Biochemist: This nanobody covers a patch of strands, loops and helix on a cyclophilin TM1367-like domain-containing protein from Nitrososphaerota. Numbering runs sequentially along each chain.

Target: MVPVLLEFKGLGSVKAELVESLNPKTVAAILKSLPLESTAMRWGDEVYFEIPVSVGEENTKTVMEVGELAYWPPGRAIAIFFGPTPVSESGEPRAYSPCNPVGKVVEGIEVLKKVKSGMLVKLTKLREGA

Starting nanobody: QVQLVESGGGLVQAGGSLRLSCAASGITSSIYWMGWYRQAPGKERELVAGIFIRIGYPYYADSVKGRFTISRDNAKNTVYLQMNSLKPEDTAVYYCAALSGDSGSEFYWGQGTQVTVSS

Predicted starting complex, target first:
Amino acid sequence: MVPVLLEFKGLGSVKAELVESLNPKTVAAILKSLPLESTAMRWGDEVYFEIPVSVGEENTKTVMEVGELAYWPPGRAIAIFFGPTPVSESGEPRAYSPCNPVGKVVEGIEVLKKVKSGMLVKLTKLREGA
Amino acid sequence: QVQLVESGGGLVQAGGSLRLSCAASGITSSIYWMGWYRQAPGKERELVAGIFIRIGYPYYADSVKGRFTISRDNAKNTVYLQMNSLKPEDTAVYYCAALSGDSGSEFYWGQGTQVTVSS
């Protein structure tokens, strides 16, 4: 597991862990792209942002868990799920289309509920002992 | 702000086709997703089809896959819903919806257009 920090400019930070074991190709590509900056977009209780990574579907799912991070291949984006989205059927976090799971939020999930489209986000790798 | 105007609804026999249009006007440069919802009498509004404007990636509800096609004309800020092989169950008011960078997580809504499919 690789700890990472998402900083939403003017709002706060979210601490997450990237988990290589389920989608190692996707996570490796994400790690090589760090540090990165992007623009956050809101889609229901999902925040996503484009990254300079282009990988295809690996081990995908569509029904997510609260706090889950996934890579969304059509958008070349990391998505973070924290509740219902416009395509949810029973209030579950649900992706627009199949995504590659890459990790989970460990701290600061409440910050995501305040993110609005257009906010700047910075994603950095946290070092051991940070 | 963003304003959405739907057109193209009407009465059609089962098995027929209709094409709905939704034109966006106002401050449209930050619209990133548009979609079609429908609401039949006594039922909740449901998402039928949607599209991310920049990437052009469509979504379809299972009930309309293979029959409905969403498309966009970015030059006109317009999305279309081509509805083929219509069934009486498709009878509803169809609403256009949009998400914009200035709206946060709230939709802009059109006023709706009636689609009635007779058997």

Structural biologist: Every structure and effect here is computed, and none has experimental confirmation.

Biochemist: Take L99->E in CDR3, where leucine grazes target W43. Is it worth synthesizing for tighter binding?

Structural biologist: No, predicted binding is far worse. The mutant has no reliable placement on the target. A charge is probably costly beside that tryptophan.

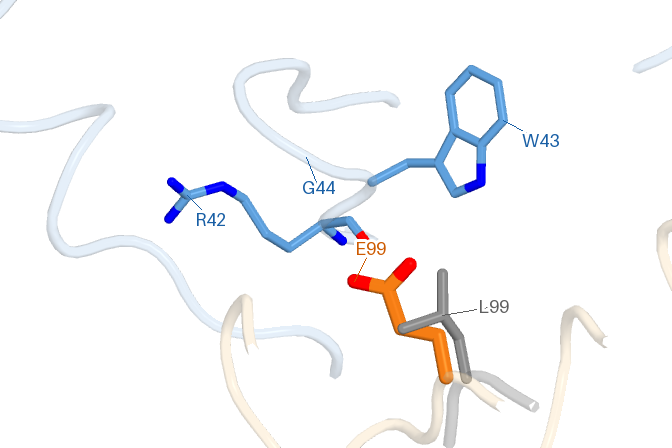
L99->E near target R42, W43 and G44, with the old side chain gray, the new one orange and target residues blue. Throughout, dashed lines are the polar contacts of just the one model drawn; the text counts only contacts that most of the models share.

Biochemist: How would you characterise F107->P? This CDR3 ring rests on target P86.

Structural biologist: Predicted binding is essentially unchanged. Proline makes no lasting contact, so the ring's packing seems dispensable.

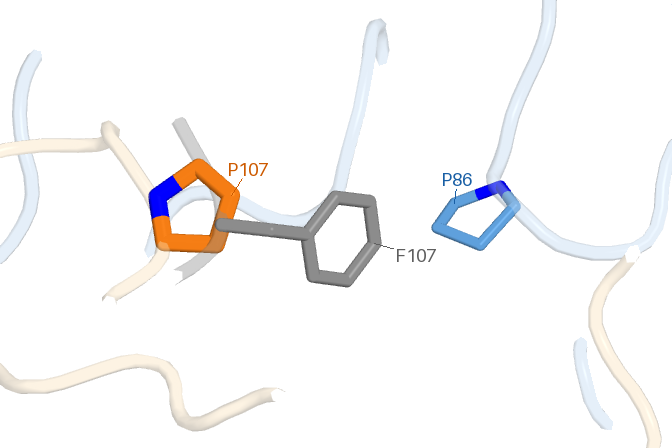
F107->P beside target P86.

Biochemist: Rate R54->G with G101->D. In CDR2, R54 forms a salt bridge with target E50, while G101 in CDR3 brushes target S117.

Structural biologist: Most likely harmful to binding. The modelled pose becomes uncertain. The missing arginine, the added acid or both could be responsible.

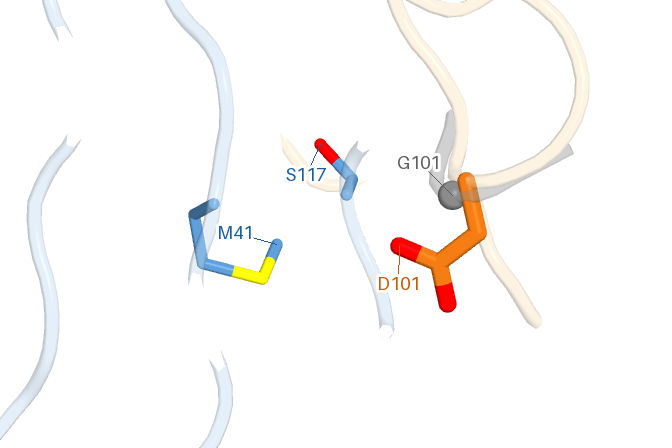
G101->D near target M41 and S117.

Biochemist: Is G101->A alone worth making, given that same light contact?

Structural biologist: Likely yes, as predicted binding improves. Alanine settles against target S117, its methyl perhaps filling a small gap. This becomes the parent sequence.

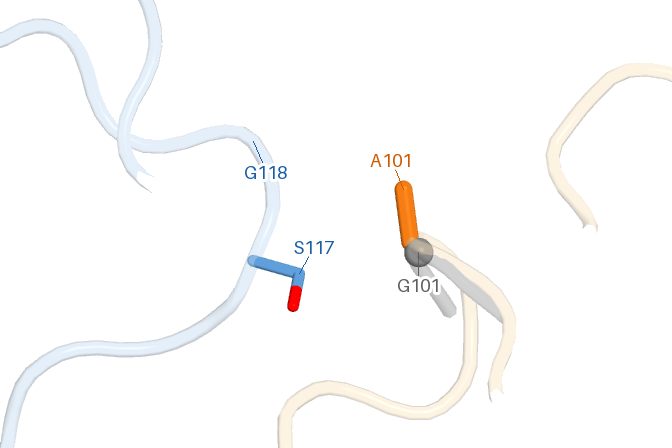
G101->A beside target S117 and G118.

Biochemist: What about I51->L with Y57->W in CDR2? I51 skims target Y96. Y57 lies against target P74, Y96 and S97, and its backbone hydrogen-bonds to Y96.

Structural biologist: The prediction is impaired binding. L51 still skims Y96, and W57 keeps everything except the S97 contact. The larger ring may fit less well, though neither change is isolated.

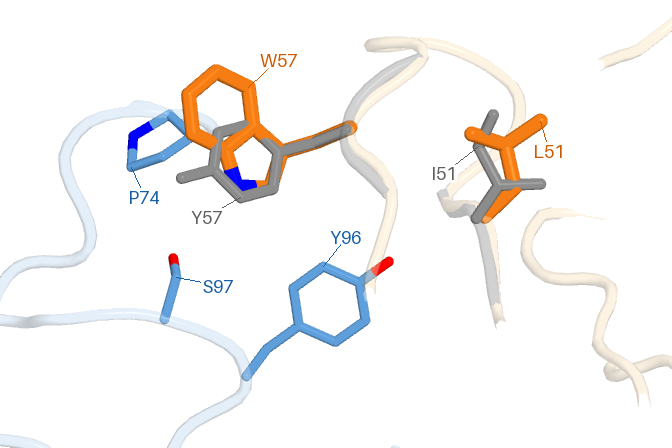
Y57->W and I51->L with target P74, Y96 and S97.

Biochemist: How do you rate P58->L with Y59->L? P58 just reaches target Y96. Y59 packs against target V87 and Y96, with a backbone hydrogen bond to Y96.

Structural biologist: Very harmful, in the prediction, with no dependable pose left. Losing proline's rigidity or tyrosine's broad face could unsettle the stretch holding Y96.

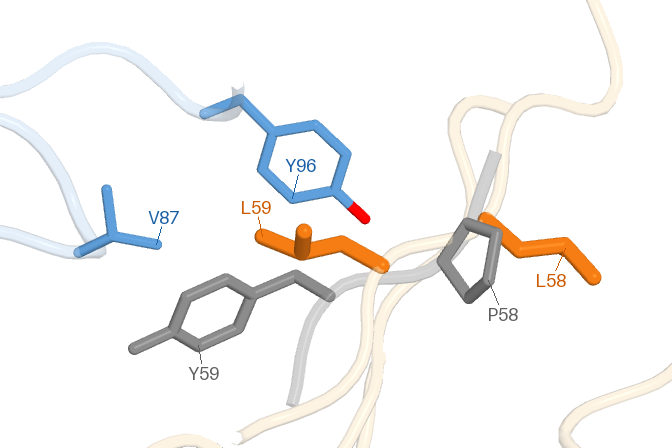
Y59->L and P58->L near target V87 and Y96.

Biochemist: Would you synthesize R54->G with E106->D? R54 pairs with target E50, and E106 in CDR3 has no regular partner.

Structural biologist: Probably not, since predicted binding is about the same. Neither new residue holds a contact. The salt bridge appears expendable, which casts suspicion on G101->D in the earlier pair.

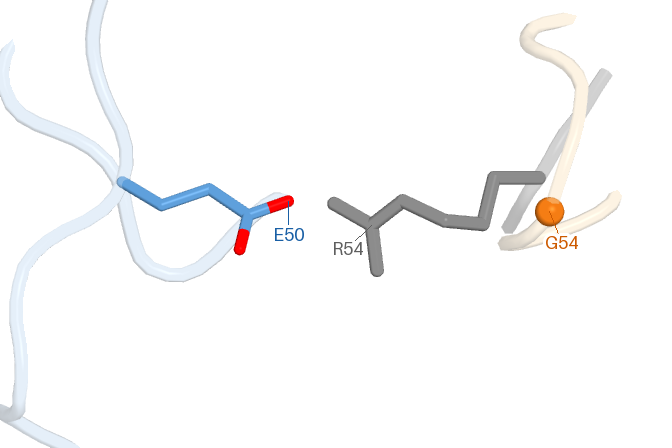
R54->G beside target E50.

Biochemist: What does F52->L do? This CDR2 ring sits among target W43, Y48, W72 and Y96.

Structural biologist: It severely impairs predicted binding, and the nanobody cannot be placed confidently. Leucine is hydrophobic too, but presumably lacks the size and flat face to fill this aromatic pocket.

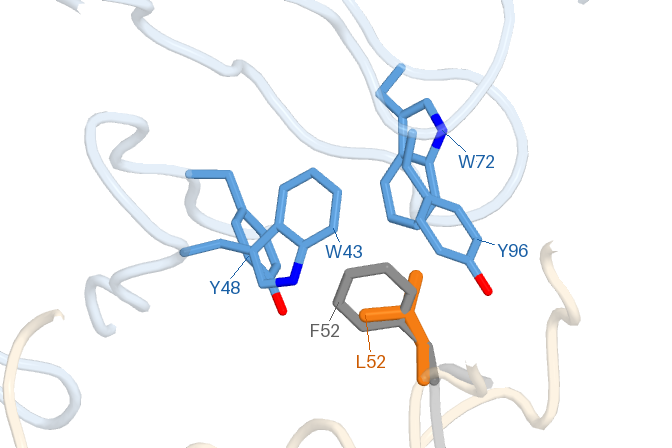
F52->L among target W43, Y48, W72 and Y96.

Biochemist: Your rating for S105->D, where the CDR3 serine leans on target R42?

Structural biologist: Harmful to predicted binding. Aspartate stays against R42 and gains hydrogen bonds to target S117, including its backbone. However, binder Y32 loses its packing and hydrogen bond with S117, so the new bonds may displace more useful contacts.

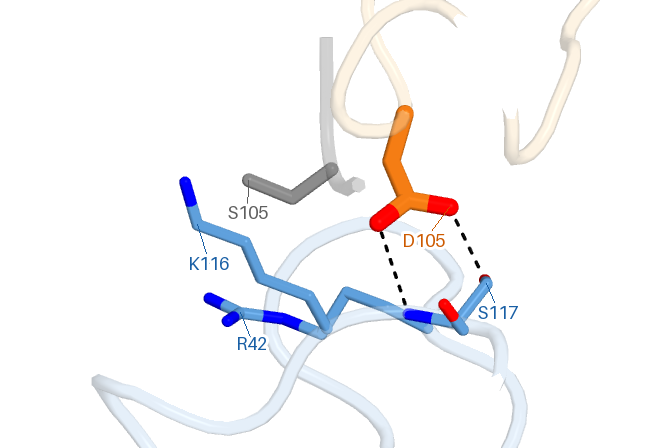
S105->D with target R42, K116 and S117.

Biochemist: Is S29->F worth making? This CDR1 serine has no stable target contact.

Structural biologist: Likely so, because modelled binding improves. Phenylalanine has no stable contact either, so the contacts don't explain the gain. It joins the parent sequence.

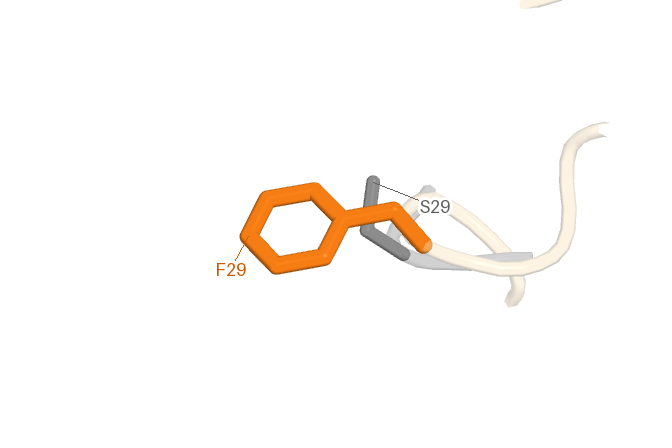
S29->F, with no target residue close enough to draw.

Biochemist: Characterise Y59->K with A101->G. Y59 lies on target V87 and Y96, and A101 now only grazes target S117.

Structural biologist: Predicted binding is greatly impaired. K59 keeps those contacts and adds a hydrogen bond to Y96's backbone, while G101 still grazes S117. Binder Y32 gains target R42, but binder L47 loses target P86. Lysine may replace the ring poorly, although this mutant also undoes the helpful alanine.

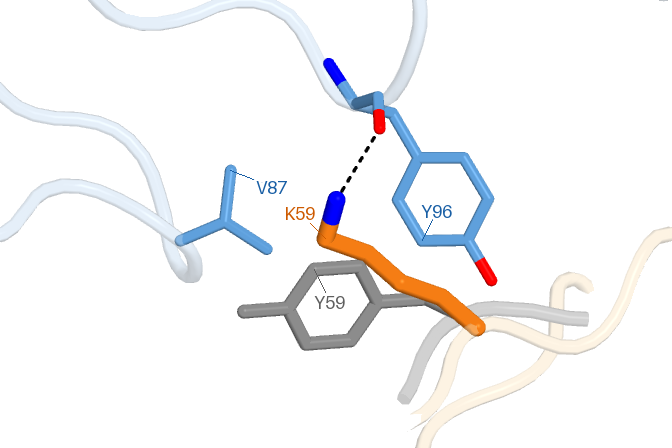
Y59->K beside target V87 and Y96.

Biochemist: Rate I51->Y with Y57->D. I51 skims target Y96, while Y57 contacts target P74, Y96 and S97.

Structural biologist: Most likely beneficial to binding, and both enter the parent sequence. Y51 still only skims Y96, and D57 keeps just the backbone hydrogen bond to it. Elsewhere, binder W33 meets Y96, and binder G104 bonds backbone to backbone with target S117. That resettling may explain the gain, but I can't credit either change alone.

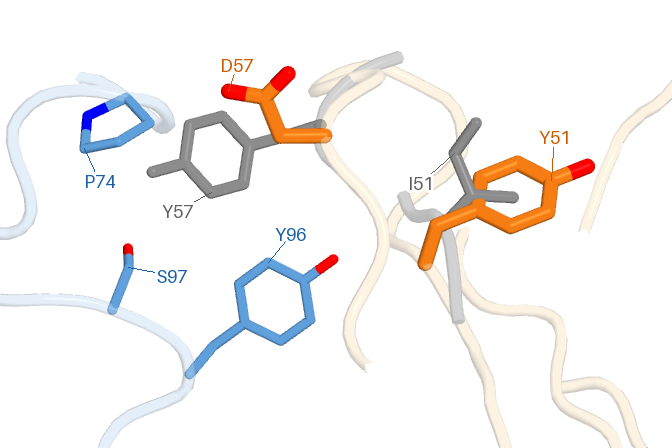
Y57->D and I51->Y with target P74, Y96 and S97.

Biochemist: Would you make D57->Y with L99->E? D57 has its backbone bond to target Y96, and L99 now presses against target W43.

Structural biologist: No, it is expected to bind far worse. Y57 regains its packing and hydrogen-bonds to target S97, but E99 only brushes target R42, W43 and G44. Binder G104 loses its bonds to target S117, and binder S105 bonds there instead. Glutamate is the likelier cause, given its effect alone.

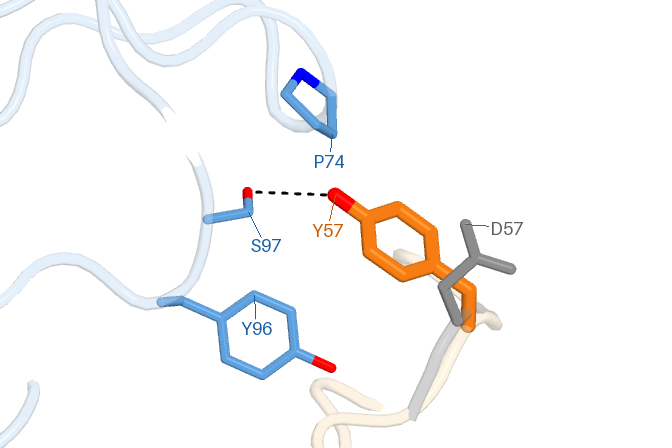
D57->Y near target P74, Y96 and S97.

Biochemist: And D57->Y with F107->P? D57 has that same backbone bond, and F107 now hardly reaches target P86.

Structural biologist: Predicted binding improves, so both go into the parent sequence. Y57 keeps the backbone bond, rests on target Y96 and S97, and hydrogen-bonds to S97. P107 has no persistent contact. Proline looked neutral earlier, which points to tyrosine, though the background differs.

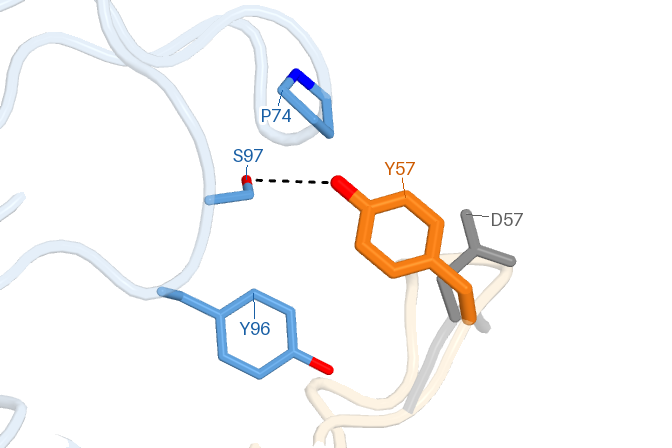
D57->Y with target P74, Y96 and S97.

Biochemist: How do you rate Y32->F with Y51->I? In CDR1, Y32 packs against target M41 and S117, hydrogen-bonding to S117 and the backbone of target R42. Y51 skims target Y96.

Structural biologist: Strongly harmful to predicted binding. F32 lies on target M41 and Y48 without either bond, and I51 still skims Y96. Binder L47 and Y57 gain target V87 and P74 respectively, but the Y57 bond to S97 and the G104 backbone pairing with S117 disappear. The hydroxyl probably anchors this side, though reverting position 51 may contribute.

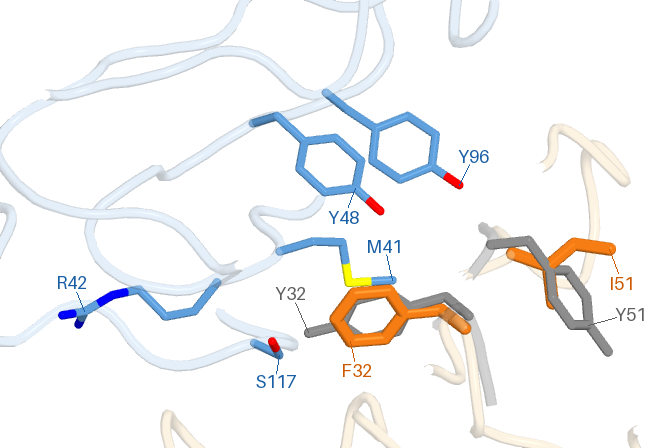
Y32->F and Y51->I with target M41, R42, Y48, Y96 and S117.

Biochemist: Which design is best overall?

Structural biologist: The one carrying S29->F, I51->Y, G101->A and F107->P, with Y57 restored. Its interface is confidently modelled, and its predicted binding is far better than at the start.

Final nanobody: QVQLVESGGGLVQAGGSLRLSCAASGITFSIYWMGWYRQAPGKERELVAGYFIRIGYPYYADSVKGRFTISRDNAKNTVYLQMNSLKPEDTAVYYCAALSADSGSEPYWGQGTQVTVSS

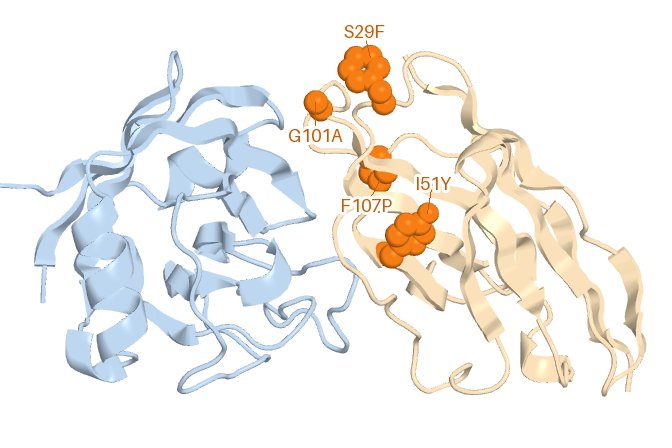
The final complex, target pale blue and binder pale orange, with side chains that differ from the start as orange spheres.

Biochemist: So what does this target want from a binder?

Structural biologist: The predictions favor an aromatic F52 in the target's pocket of W43, Y48, W72 and Y96, and a hydrophobic L99 against W43. Binder positions 57 and 59 hold target Y96 through their backbones, apparently best with tyrosines, although 57 tolerates aspartate. Around target S117, they favor Y32 with its hydroxyl, a small alanine at 101 and the G104 backbone bonds. F29 and probably Y51 help for unclear reasons, while the R54 salt bridge and the ring at 107 look optional. They disfavor shrinking F52, disturbing P58 and Y59, and placing acids at 99, 105 or probably 101.